# A Charged Rim Around an Aromatic Groove: A Three-Helix Minibinder on a Type VI Secretion-Associated Protein

The target is a type VI secretion-associated protein of the VC_A0118 family, from *Budvicia aquatica*. Its binding site poses a mixed chemical problem. Tryptophan, tyrosine and aliphatic side chains form a greasy surface, while acidic and basic residues stand around it. A binder has to bury the first without leaving the second unpaired. Every structure and every binding outcome described here is computed, not measured, and whether any of these designs really binds is unknown.

Target sequence: MTKFFVRKCSFNQTTATSIKHVPAWDWAYELEKNRTSTNETAFLSSNSGGDNPKVLITTPALGRQPPRPILLFSCVDNITRIQVILVDPIRSGSNNITLKTNHGAIKTQWFIRDNGYVFEGSRGLPGIQEIQQLINAEKLTLESDDPVLDGLVFNLSTLPQAIAPLRSACHW

Starting binder, 65 residues: NKERVKEELMEMLKELKEMKSPEANILHAAILLAIVMIDDIDDDEELEELLEQARKAFEEVKARQ

Modelled complex:
Amino acid sequence: MTKFFVRKCSFNQTTATSIKHVPAWDWAYELEKNRTSTNETAFLSSNSGGDNPKVLITTPALGRQPPRPILLFSCVDNITRIQVILVDPIRSGSNNITLKTNHGAIKTQWFIRDNGYVFEGSRGLPGIQEIQQLINAEKLTLESDDPVLDGLVFNLSTLPQAIAPLRSACHW
Amino acid sequence: NKERVKEELMEMLKELKEMKSPEANILHAAILLAIVMIDDIDDDEELEELLEQARKAFEEVKARQ
Repeated sequence: MTKFFVRKCSFNQTTATSIKHVPAWDWAYELEKNRTSTNETAFLSSNSGGDNPKVLITTPALGRQPPRPILLFSCVDNITRIQVILVDPIRSGSNNITLKTNHGAIKTQWFIRDNGYVFEGSRGLPGIQEIQQLINAEKLTLESDDPVLDGLVFNLSTLPQAIAPLRSACHW
Repeated sequence: NKERVKEELMEMLKELKEMKSPEANILHAAILLAIVMIDDIDDDEELEELLEQARKAFEEVKARQ
């Protein structure tokens, strides 16, 4: 629980203890301020405890400096999401995406949200099945007809440990 | 109300992108993440507080440019 935050993000915040809460704004602001050369691509996490836990984990695009795209996994109200948050909005309107890993490629369709700044995977079982294909991969490379998305790379090496509380909160 | 708050935050992003300073880049990332987190904020008072904190940070960064 609390060791999750201490190990991943160098915050003196606790994970999963129902008594600590990082306000949404403060957590978002601390995300990039606390990146260092040793945790540049590690997943950072925020976790609210209690009866309806919220878990968010994020990593920035590999090889980029702020402002940079962010890969986000979340569990809120028993809904699991995977999203890519973008600096430049998607312009093409294409929903097609190939999720390429060291284990192969997944051709799928995601959803364009928030005026093109958010690209979100399917919810429910299909989305969870896609995420399960990523958990043991080393890197995720996006392939797309849209130049905003094409070639984005994310380090997944810390994902198995980082996503465990999220999987628990969302019961999968 | 969520859409109004998101729209206002998106306007800040456009300006921050052009500033190209370290402080503007950090705030840009924070605002992007805040936009996503808005979907999970049901309390209008919390939404307005988030927007006000973003506005204050935005004006402080602008003043330093």

The binder folds as three helices. At the start, helix 2 supplies most of the contacts: Leu27, Ala30, Ile31 and Ala34 pack on the target's Trp25, while Leu32 and Val36 reach its Ile85. On helix 1, Lys6 forms a salt bridge with the target's Asp114 and Lys17 another with its Asp88. Helix 3 adds small contacts to Trp25. All mutations below are in the binder, and "the reference" is the best design so far.

## The ends of helix 2 and the acidic corner

The first candidate carries I26Y + D39Y. In the starting design, Ile26 packs on the target's Tyr29, Glu32 and Lys33, and Asp39 forms a salt bridge with Arg113 while lying close to the like-charged Asp114. It is through I26Y + D39Y that the binder is modified, and its predicted affinity falls far. Tyr26 keeps Tyr29 and Lys33 and gains Pro66, but Tyr39 has only a marginal contact with Val76. Loss of the ion pair with Arg113 probably contributes, though the two mutations are not separated. The starting design remains the reference.

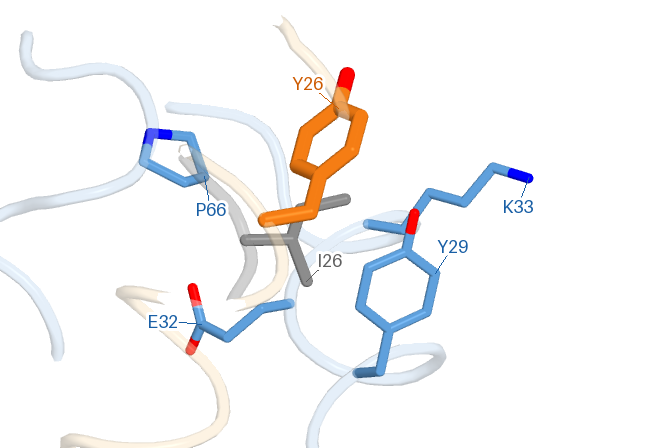
I26Y in the binder, with the old side chain in gray, the new one in orange, and the target's Tyr29, Glu32, Lys33 and Pro66 in blue. The close-ups each come from a single predicted structure, whose polar contacts are dashed; the text counts only contacts that most of the models share.

The next candidate combines K6I + M10W + A30V + Q53R. Lys6 pairs with Asp114, Met10 packs on Asp114, Asn115 and Tyr117, Ala30 touches Trp25, Ala28 and Tyr29, and Gln53 rests on Trp25. Following these mutations, the binder is predicted to bind the target far less tightly, and the reference stands. Ile6 finds no steady partner. Trp10 keeps Asp114 and Tyr117, Val30 adds Glu32 to its neighbors, and Arg53 gains a salt bridge with the target's Asp26. An uncharged Ile6 cannot pair with Asp114, which may outweigh these gains.

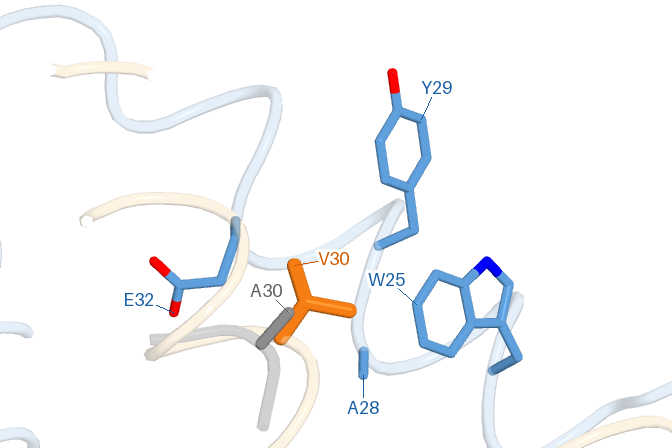
A30V in the binder, beside the target's Trp25, Ala28, Tyr29 and Glu32.

K6N + K17S + L27Y + L32P follows. Besides the two lysines and their acidic partners, this candidate alters Leu27, which packs on Trp25, and Leu32, which packs on Ile85, Leu86 and Val87. Set against the reference, the variant is judged a far worse binder by prediction, and it is dropped. The model gives no reliable placement, so no new contacts can be read. Proline tends to disrupt a helix, and L32P puts one within helix 2; that is a plausible cause, but not an isolated one.

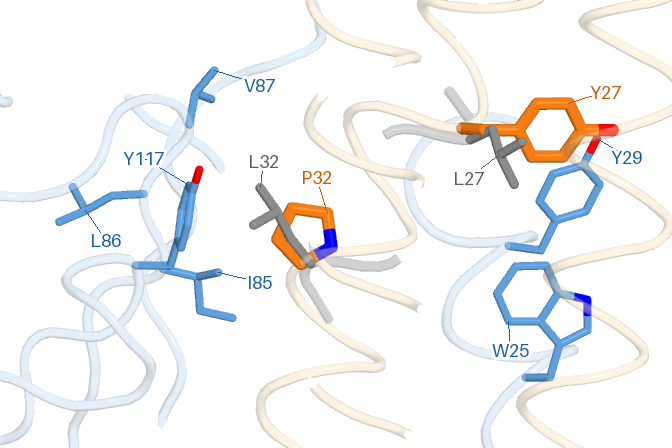
L27Y and L32P laid onto the earlier design's pose, with the target's Trp25, Tyr29, Ile85, Leu86, Val87 and Tyr117.

## The middle of helix 2

A30Q + L33I changes two neighbors of the target's Ala28. Ala30 also touches Trp25 and Tyr29, and Leu33 also packs on Trp27. Through A30Q + L33I the binder is modified, and its predicted affinity rises; both mutations are carried forward. Gln30 keeps all three of its predecessor's contacts. Ile33 stays on Ala28, gives up Trp27, and gains Glu32 and Ile70. The different shape of isoleucine may suit this surface better, but the gain belongs to the pair.

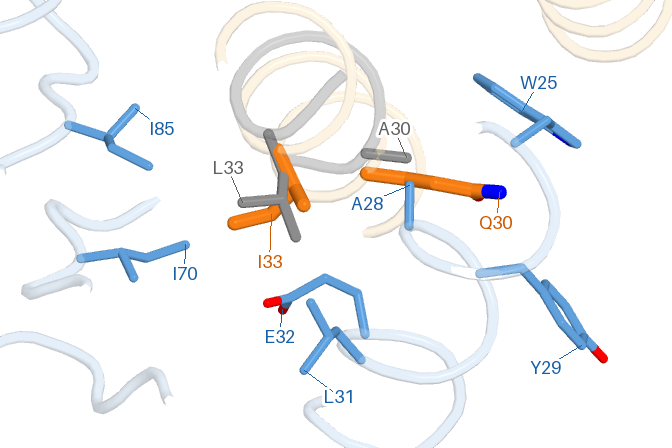
A30Q and L33I in the binder, around the target's Trp25, Ala28, Tyr29, Leu31, Glu32, Ile70 and Ile85.

K17D + Q30A + L50I + A54R comes next. In the new reference, Lys17 pairs with Asp88, Gln30 packs on Trp25, Ala28 and Tyr29, Leu50 grazes Ala24 and Trp25, and Ala54 packs on Trp25. Following this set of changes, the binder is predicted to bind far less tightly, and none is kept. The modelled placement is too uncertain to yield contacts. Asp17 would set a negative charge where Lys17 met Asp88, so repulsion is a likely contributor.

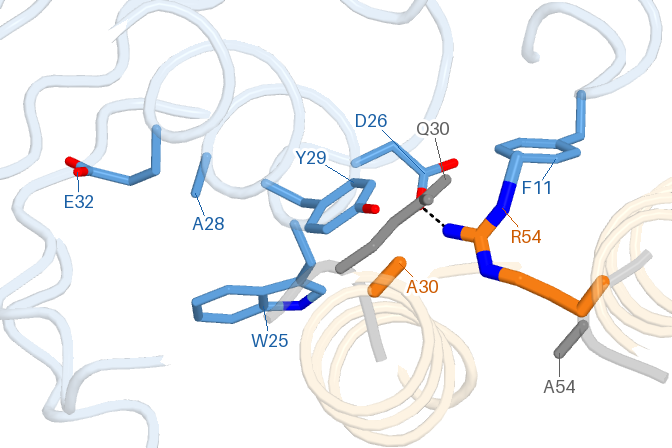
Q30A and A54R in the binder, near the target's Phe11, Trp25, Asp26, Ala28, Tyr29 and Glu32.

A29P + D39Q touches Ala29, which packs on Glu32, and Asp39, which pairs with Arg113 close to Asp114. Compared with the reference, this variant's predicted binding is far worse, so the reference is unchanged. Pro29 still meets Glu32, but Gln39 makes only slight contacts with Arg81, Gln83 and Arg123. The whole binder shifts, and Ile33 loses Glu32. A helix disturbed by proline would fit that shift, although the lost charge at position 39 may matter too.

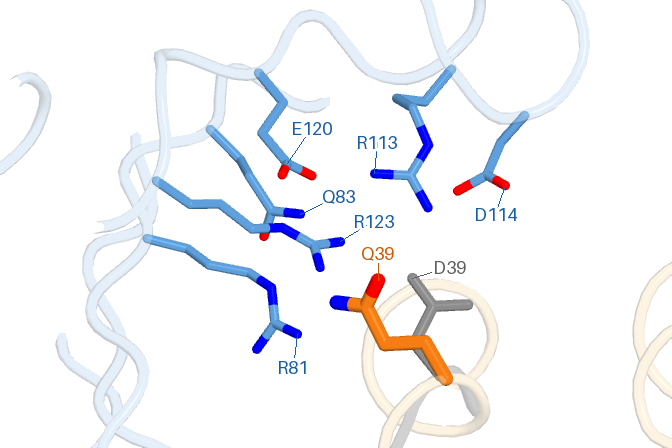
D39Q in the binder, near the target's Arg81, Gln83, Arg113, Asp114, Glu120 and Arg123.

## The Asp114 corner and its neighbors

K6S stands alone. Lys6 packs on Asp114 and forms a salt bridge with it. It is through K6S that the binder is modified, and its predicted affinity falls far; Lys6 is retained. Ser6 only grazes Asp114, and the packing that Ile35 gains there does not compensate. The likely reason is that short, neutral serine leaves the acid without its charged partner.

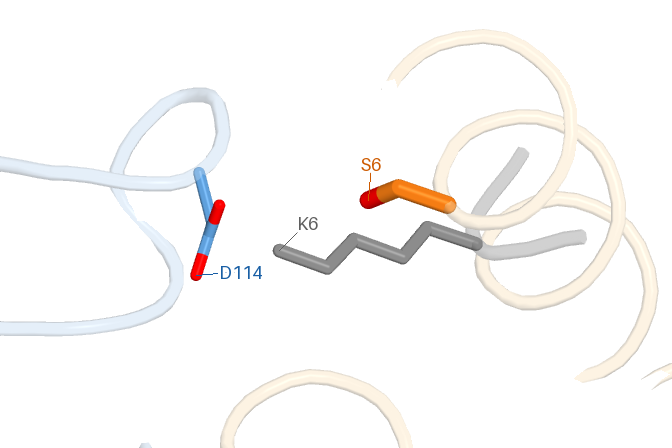
K6S in the binder, facing the target's Asp114.

K6Y + H28Y revisits that lysine and adds His28, which packs on the target's Pro67 and Val87. Following K6Y + H28Y, the binder is predicted to bind far less tightly, and the reference stays. There is no dependable pose to inspect. Tyr6, like Ser6, lacks the positive charge that Asp114 appears to need; the effect of H28Y cannot be separated.

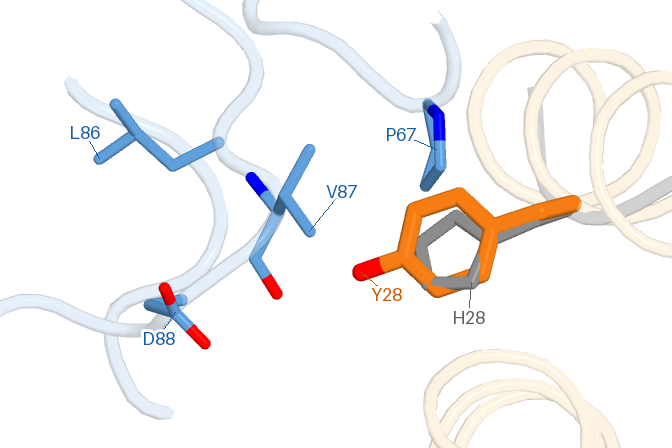
H28Y laid onto the earlier design's pose, with the target's Pro67, Leu86, Val87 and Asp88.

K6R + I26L + I33L + I35M makes four conservative exchanges. Lys6 pairs with Asp114, Ile26 packs on Thr36, Ile33 on Ala28, Glu32 and Ile70, and Ile35 lies at the edge of Asp114. Judged against the reference, the variant is predicted to bind far worse, and it is set aside. The model does not settle on a trustworthy arrangement. Arg6 keeps the positive charge, so charge loss is no explanation, and the contacts offer no other.

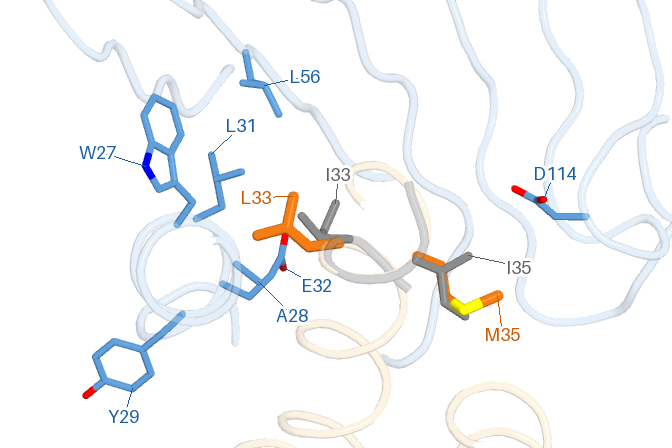
I33L and I35M laid onto the earlier design's pose, with the target's Trp27, Ala28, Tyr29, Leu31, Glu32, Leu56 and Asp114.

M10R replaces a methionine that packs on Asp114 and Tyr117. Through M10R alone, the binder's predicted affinity rises by a large margin, and Arg10 enters the reference. It forms a salt bridge with Asp114 and still packs on Tyr117. Elsewhere, Lys17 gains Pro67, Leu32 gains Ile70, and Gln30 gains a hydrogen bond to the backbone of Trp25. Lys6 loses its packing on Asp114. The likely reason for the improvement is a positive charge beside an acid that methionine could not pair with.

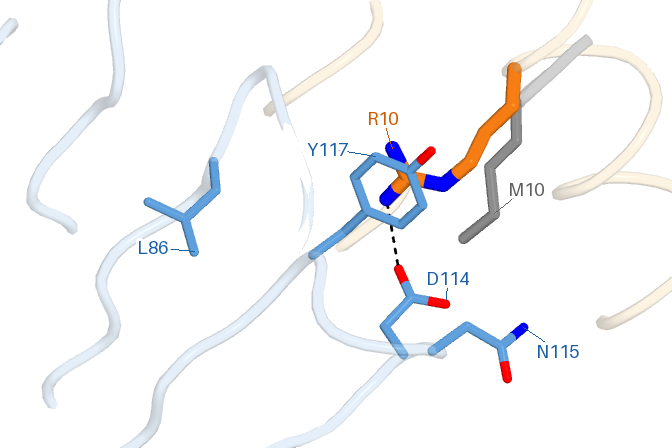
M10R in the binder, near the target's Leu86, Asp114, Asn115 and Tyr117.

## The greasy groove

R10A + L32F + V36P + Q53K removes that new arginine and alters Leu32, which packs on Ile70 and Ile85, Val36, which packs on Ile85, and Gln53, which packs on Trp25. Following these four mutations, the binder is predicted to bind far less tightly, and all are discarded. No firm pose emerges. Ala10 cannot pair with Asp114, a probable part of the loss, but proline at position 36 is also suspect.

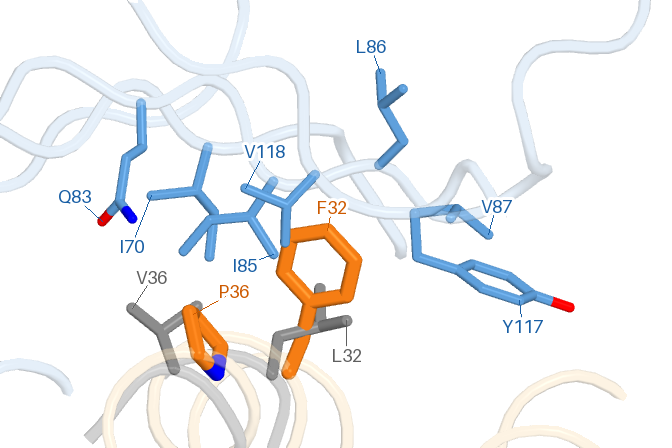
L32F and V36P laid onto the earlier design's pose, with the target's Ile70, Gln83, Ile85, Leu86, Val87, Tyr117 and Val118.

I33F + I41V + A54K + A57Q begins with Ile33, now packed on Ala28, Leu31, Glu32, Thr58 and Ile70. Ile41 grazes Ala24, Ala54 packs on Trp25, and Ala57 grazes Trp25. Weighed against the reference, the variant is predicted to be a far worse binder, and the reference holds. Phe33 exchanges Leu31 for Ile85, and Lys54 gains a salt bridge with Asp26, as Gln53 gains a hydrogen bond to it. Yet Val41 and Gln57 have no steady contacts, the binder shifts, and Leu27 leaves Trp25. Bulky Phe33 may force the movement, though four changes are entangled.

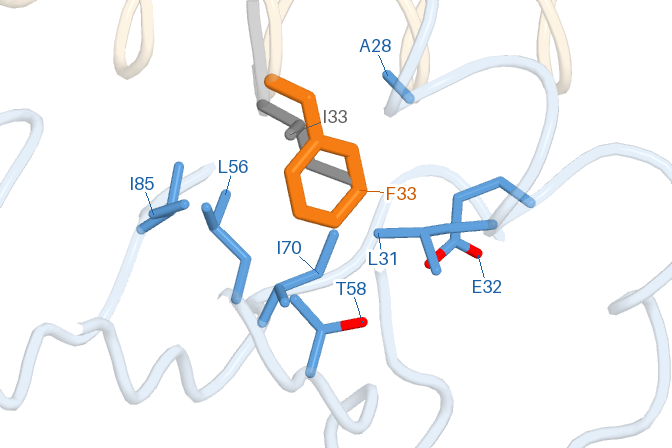
I33F in the binder, among the target's Ala28, Leu31, Glu32, Leu56, Thr58, Ile70 and Ile85.

M37W enlarges a side chain that packs on the target's Ala24, Trp27 and Leu56. Through M37W, the binder's predicted affinity falls far, and Met37 is kept. Trp37 holds Leu56 and reaches the target's Lys54, but loses Ala24 and Trp27. Ala34 also loses Trp25. Tryptophan is probably too large for this spot.

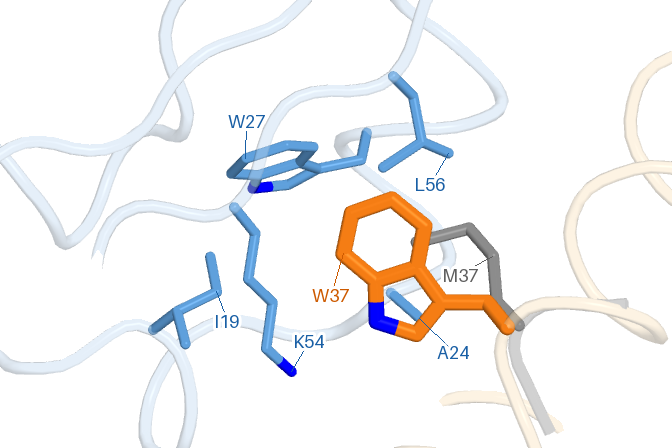
M37W in the binder, near the target's Ile19, Ala24, Trp27, Lys54 and Leu56.

## Helix 3 beside Trp25

Q53V replaces a polar side chain that packs on Trp25. Following Q53V, the binder is predicted to bind about as tightly as the reference, which is left unchanged. Val53 still packs on Trp25, so a nonpolar side chain seems to serve equally well here.

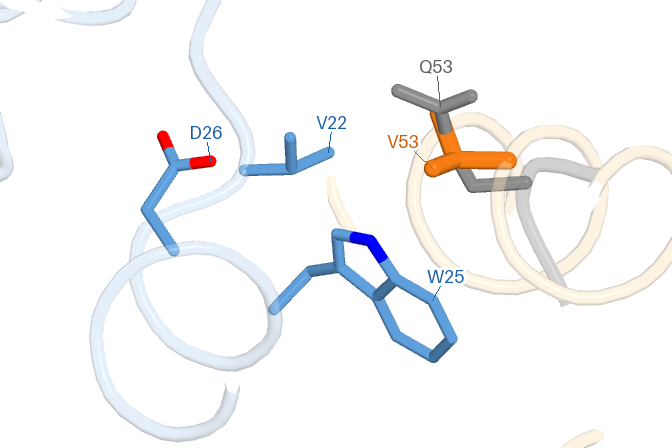
Q53V in the binder, near the target's Val22, Trp25 and Asp26.

A54G trims an alanine that packs on the same tryptophan. Against the reference, the variant's predicted binding is judged equivalent, and the mutation is not adopted. Gly54 merely grazes Trp25, Gln30 loses both its packing on Trp25 and its hydrogen bond there, and Asp40 loses Val76. The contacts do not explain why these losses carry no predicted cost.

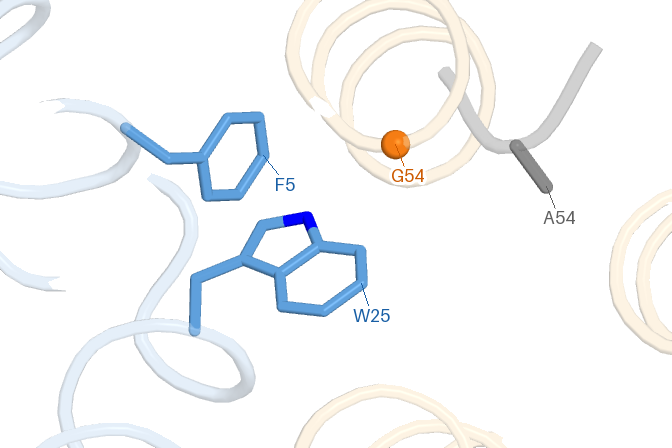
A54G in the binder, near the target's Phe5 and Trp25.

R10K + A29G + E46Y + A57F spans all three helices. Arg10 pairs with Asp114 and packs on Tyr117, Ala29 packs on Glu32, Glu46 grazes Pro23, and Ala57 grazes Trp25. Through these mutations, the binder's predicted affinity falls far, and the reference remains. The placement is again unreliable. Lys10 keeps the positive charge, so the cause stays open.

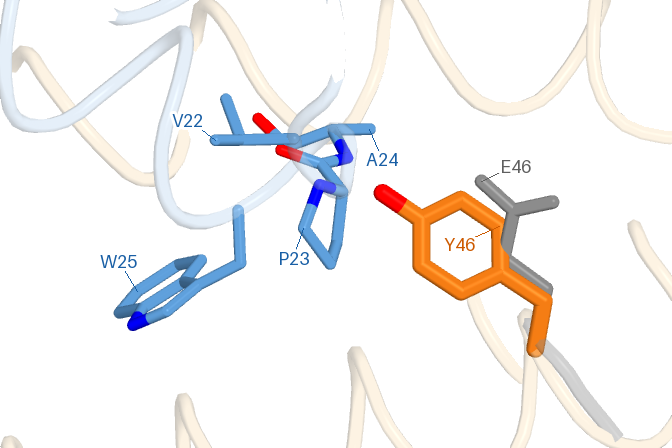
E46Y laid onto the earlier design's pose, with the target's Val22, Pro23, Ala24 and Trp25.

## The outer rim

K17R + L32K + M37L + A57H starts from Lys17, which pairs with Asp88 and packs on Pro67 and Val87; Leu32, on Ile70 and Ile85; Met37, on Ala24, Trp27 and Leu56; and Ala57, at the edge of Trp25. Following these mutations, the binder is predicted to bind more tightly, and all four join the reference. Arg17 preserves every contact of Lys17. Lys32 keeps both isoleucines and adds a hydrogen bond to the backbone of Arg68. Leu37 gives up Trp27, while His57 packs on Trp25 and Tyr29. Gln30 trades its contacts with Trp25 for a hydrogen bond to the backbone of Tyr29. Added polar and aromatic contacts may explain the gain, which cannot be divided among the four.

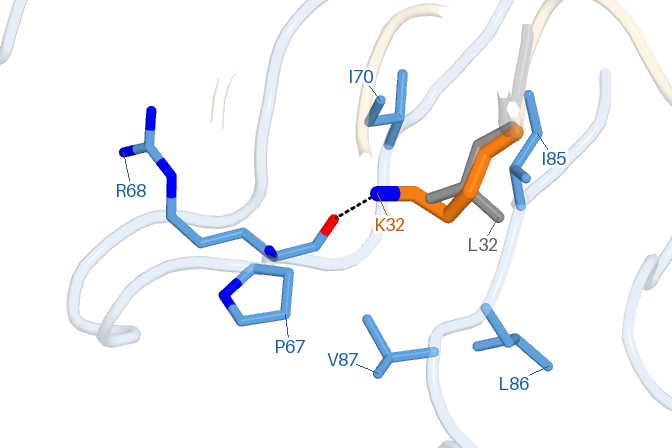
L32K in the binder, near the target's Pro67, Arg68, Ile70, Ile85, Leu86 and Val87.

E46R reverses the charge of a residue that packs on His21 and hydrogen-bonds to it. Set beside the reference, the variant is predicted to bind equally well, and Glu46 stays. Arg46 still packs on His21 but lacks the hydrogen bond, which suggests that this bond contributes little.

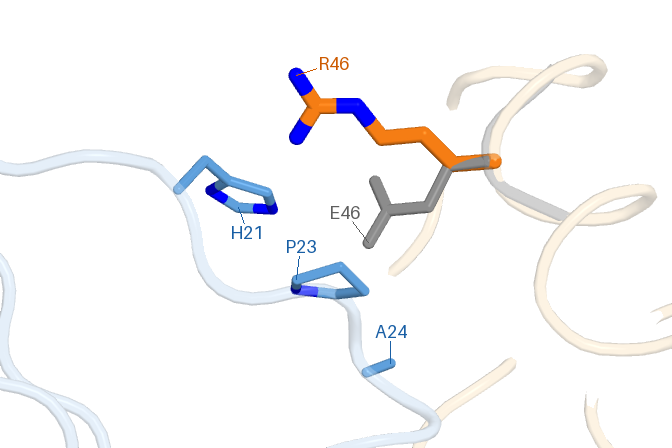
E46R in the binder, near the target's His21, Pro23 and Ala24.

The overall best design is therefore the reference that contains M10R, K17R, A30Q, L32K, L33I, M37L and A57H. It is predicted to bind far better than the starting design.

Final binder: NKERVKEELREMLKELREMKSPEANILHAQIKIAIVLIDDIDDDEELEELLEQARKHFEEVKARQ

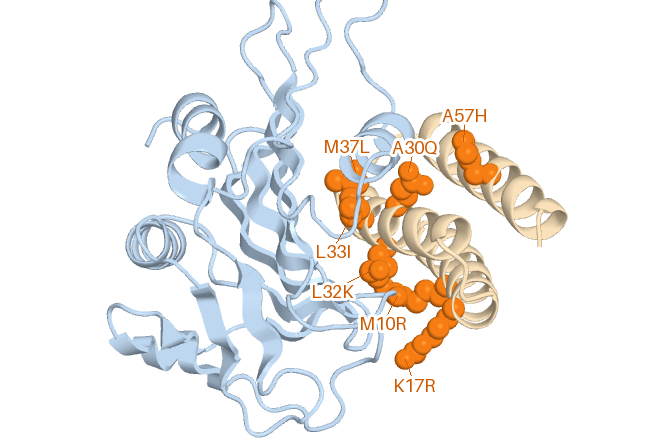
The whole final complex, with the target in pale blue, the binder in pale orange, and the side chains that differ from the start as orange spheres.

## What this target wants from a binder

The predictions favor positive charge against the target's acidic rim. Position 10 gives the clearest lesson: arginine pairs with Asp114 and far surpasses methionine. Lysine at position 6 serves the same acid, and serine there is costly on its own. At position 17, lysine and arginine both pair with Asp88; aspartate and serine appear only in failed combinations. Acidic Asp39 is also worth keeping, since both of its replacements accompany large losses, though never alone.

In the groove, fit seems to matter as much as greasiness. Position 33 favors isoleucine over leucine or phenylalanine, with the doubt that its changes always came in company. Position 37 accepts methionine or leucine, but not tryptophan. Position 32 can carry lysine, whose chain lies against Ile70 and Ile85 while it hydrogen-bonds to the backbone of Arg68. Glutamine at position 30 and histidine at position 57 belong to improved combinations, so their separate worth is unsettled.

Helix 3 is more forgiving: single changes at positions 46, 53 and 54 leave predicted binding about the same. What the predictions advise against is neutralizing Lys6, crowding position 37, and, more tentatively, placing proline within helix 2, where all three attempts coincide with large losses alongside other mutations.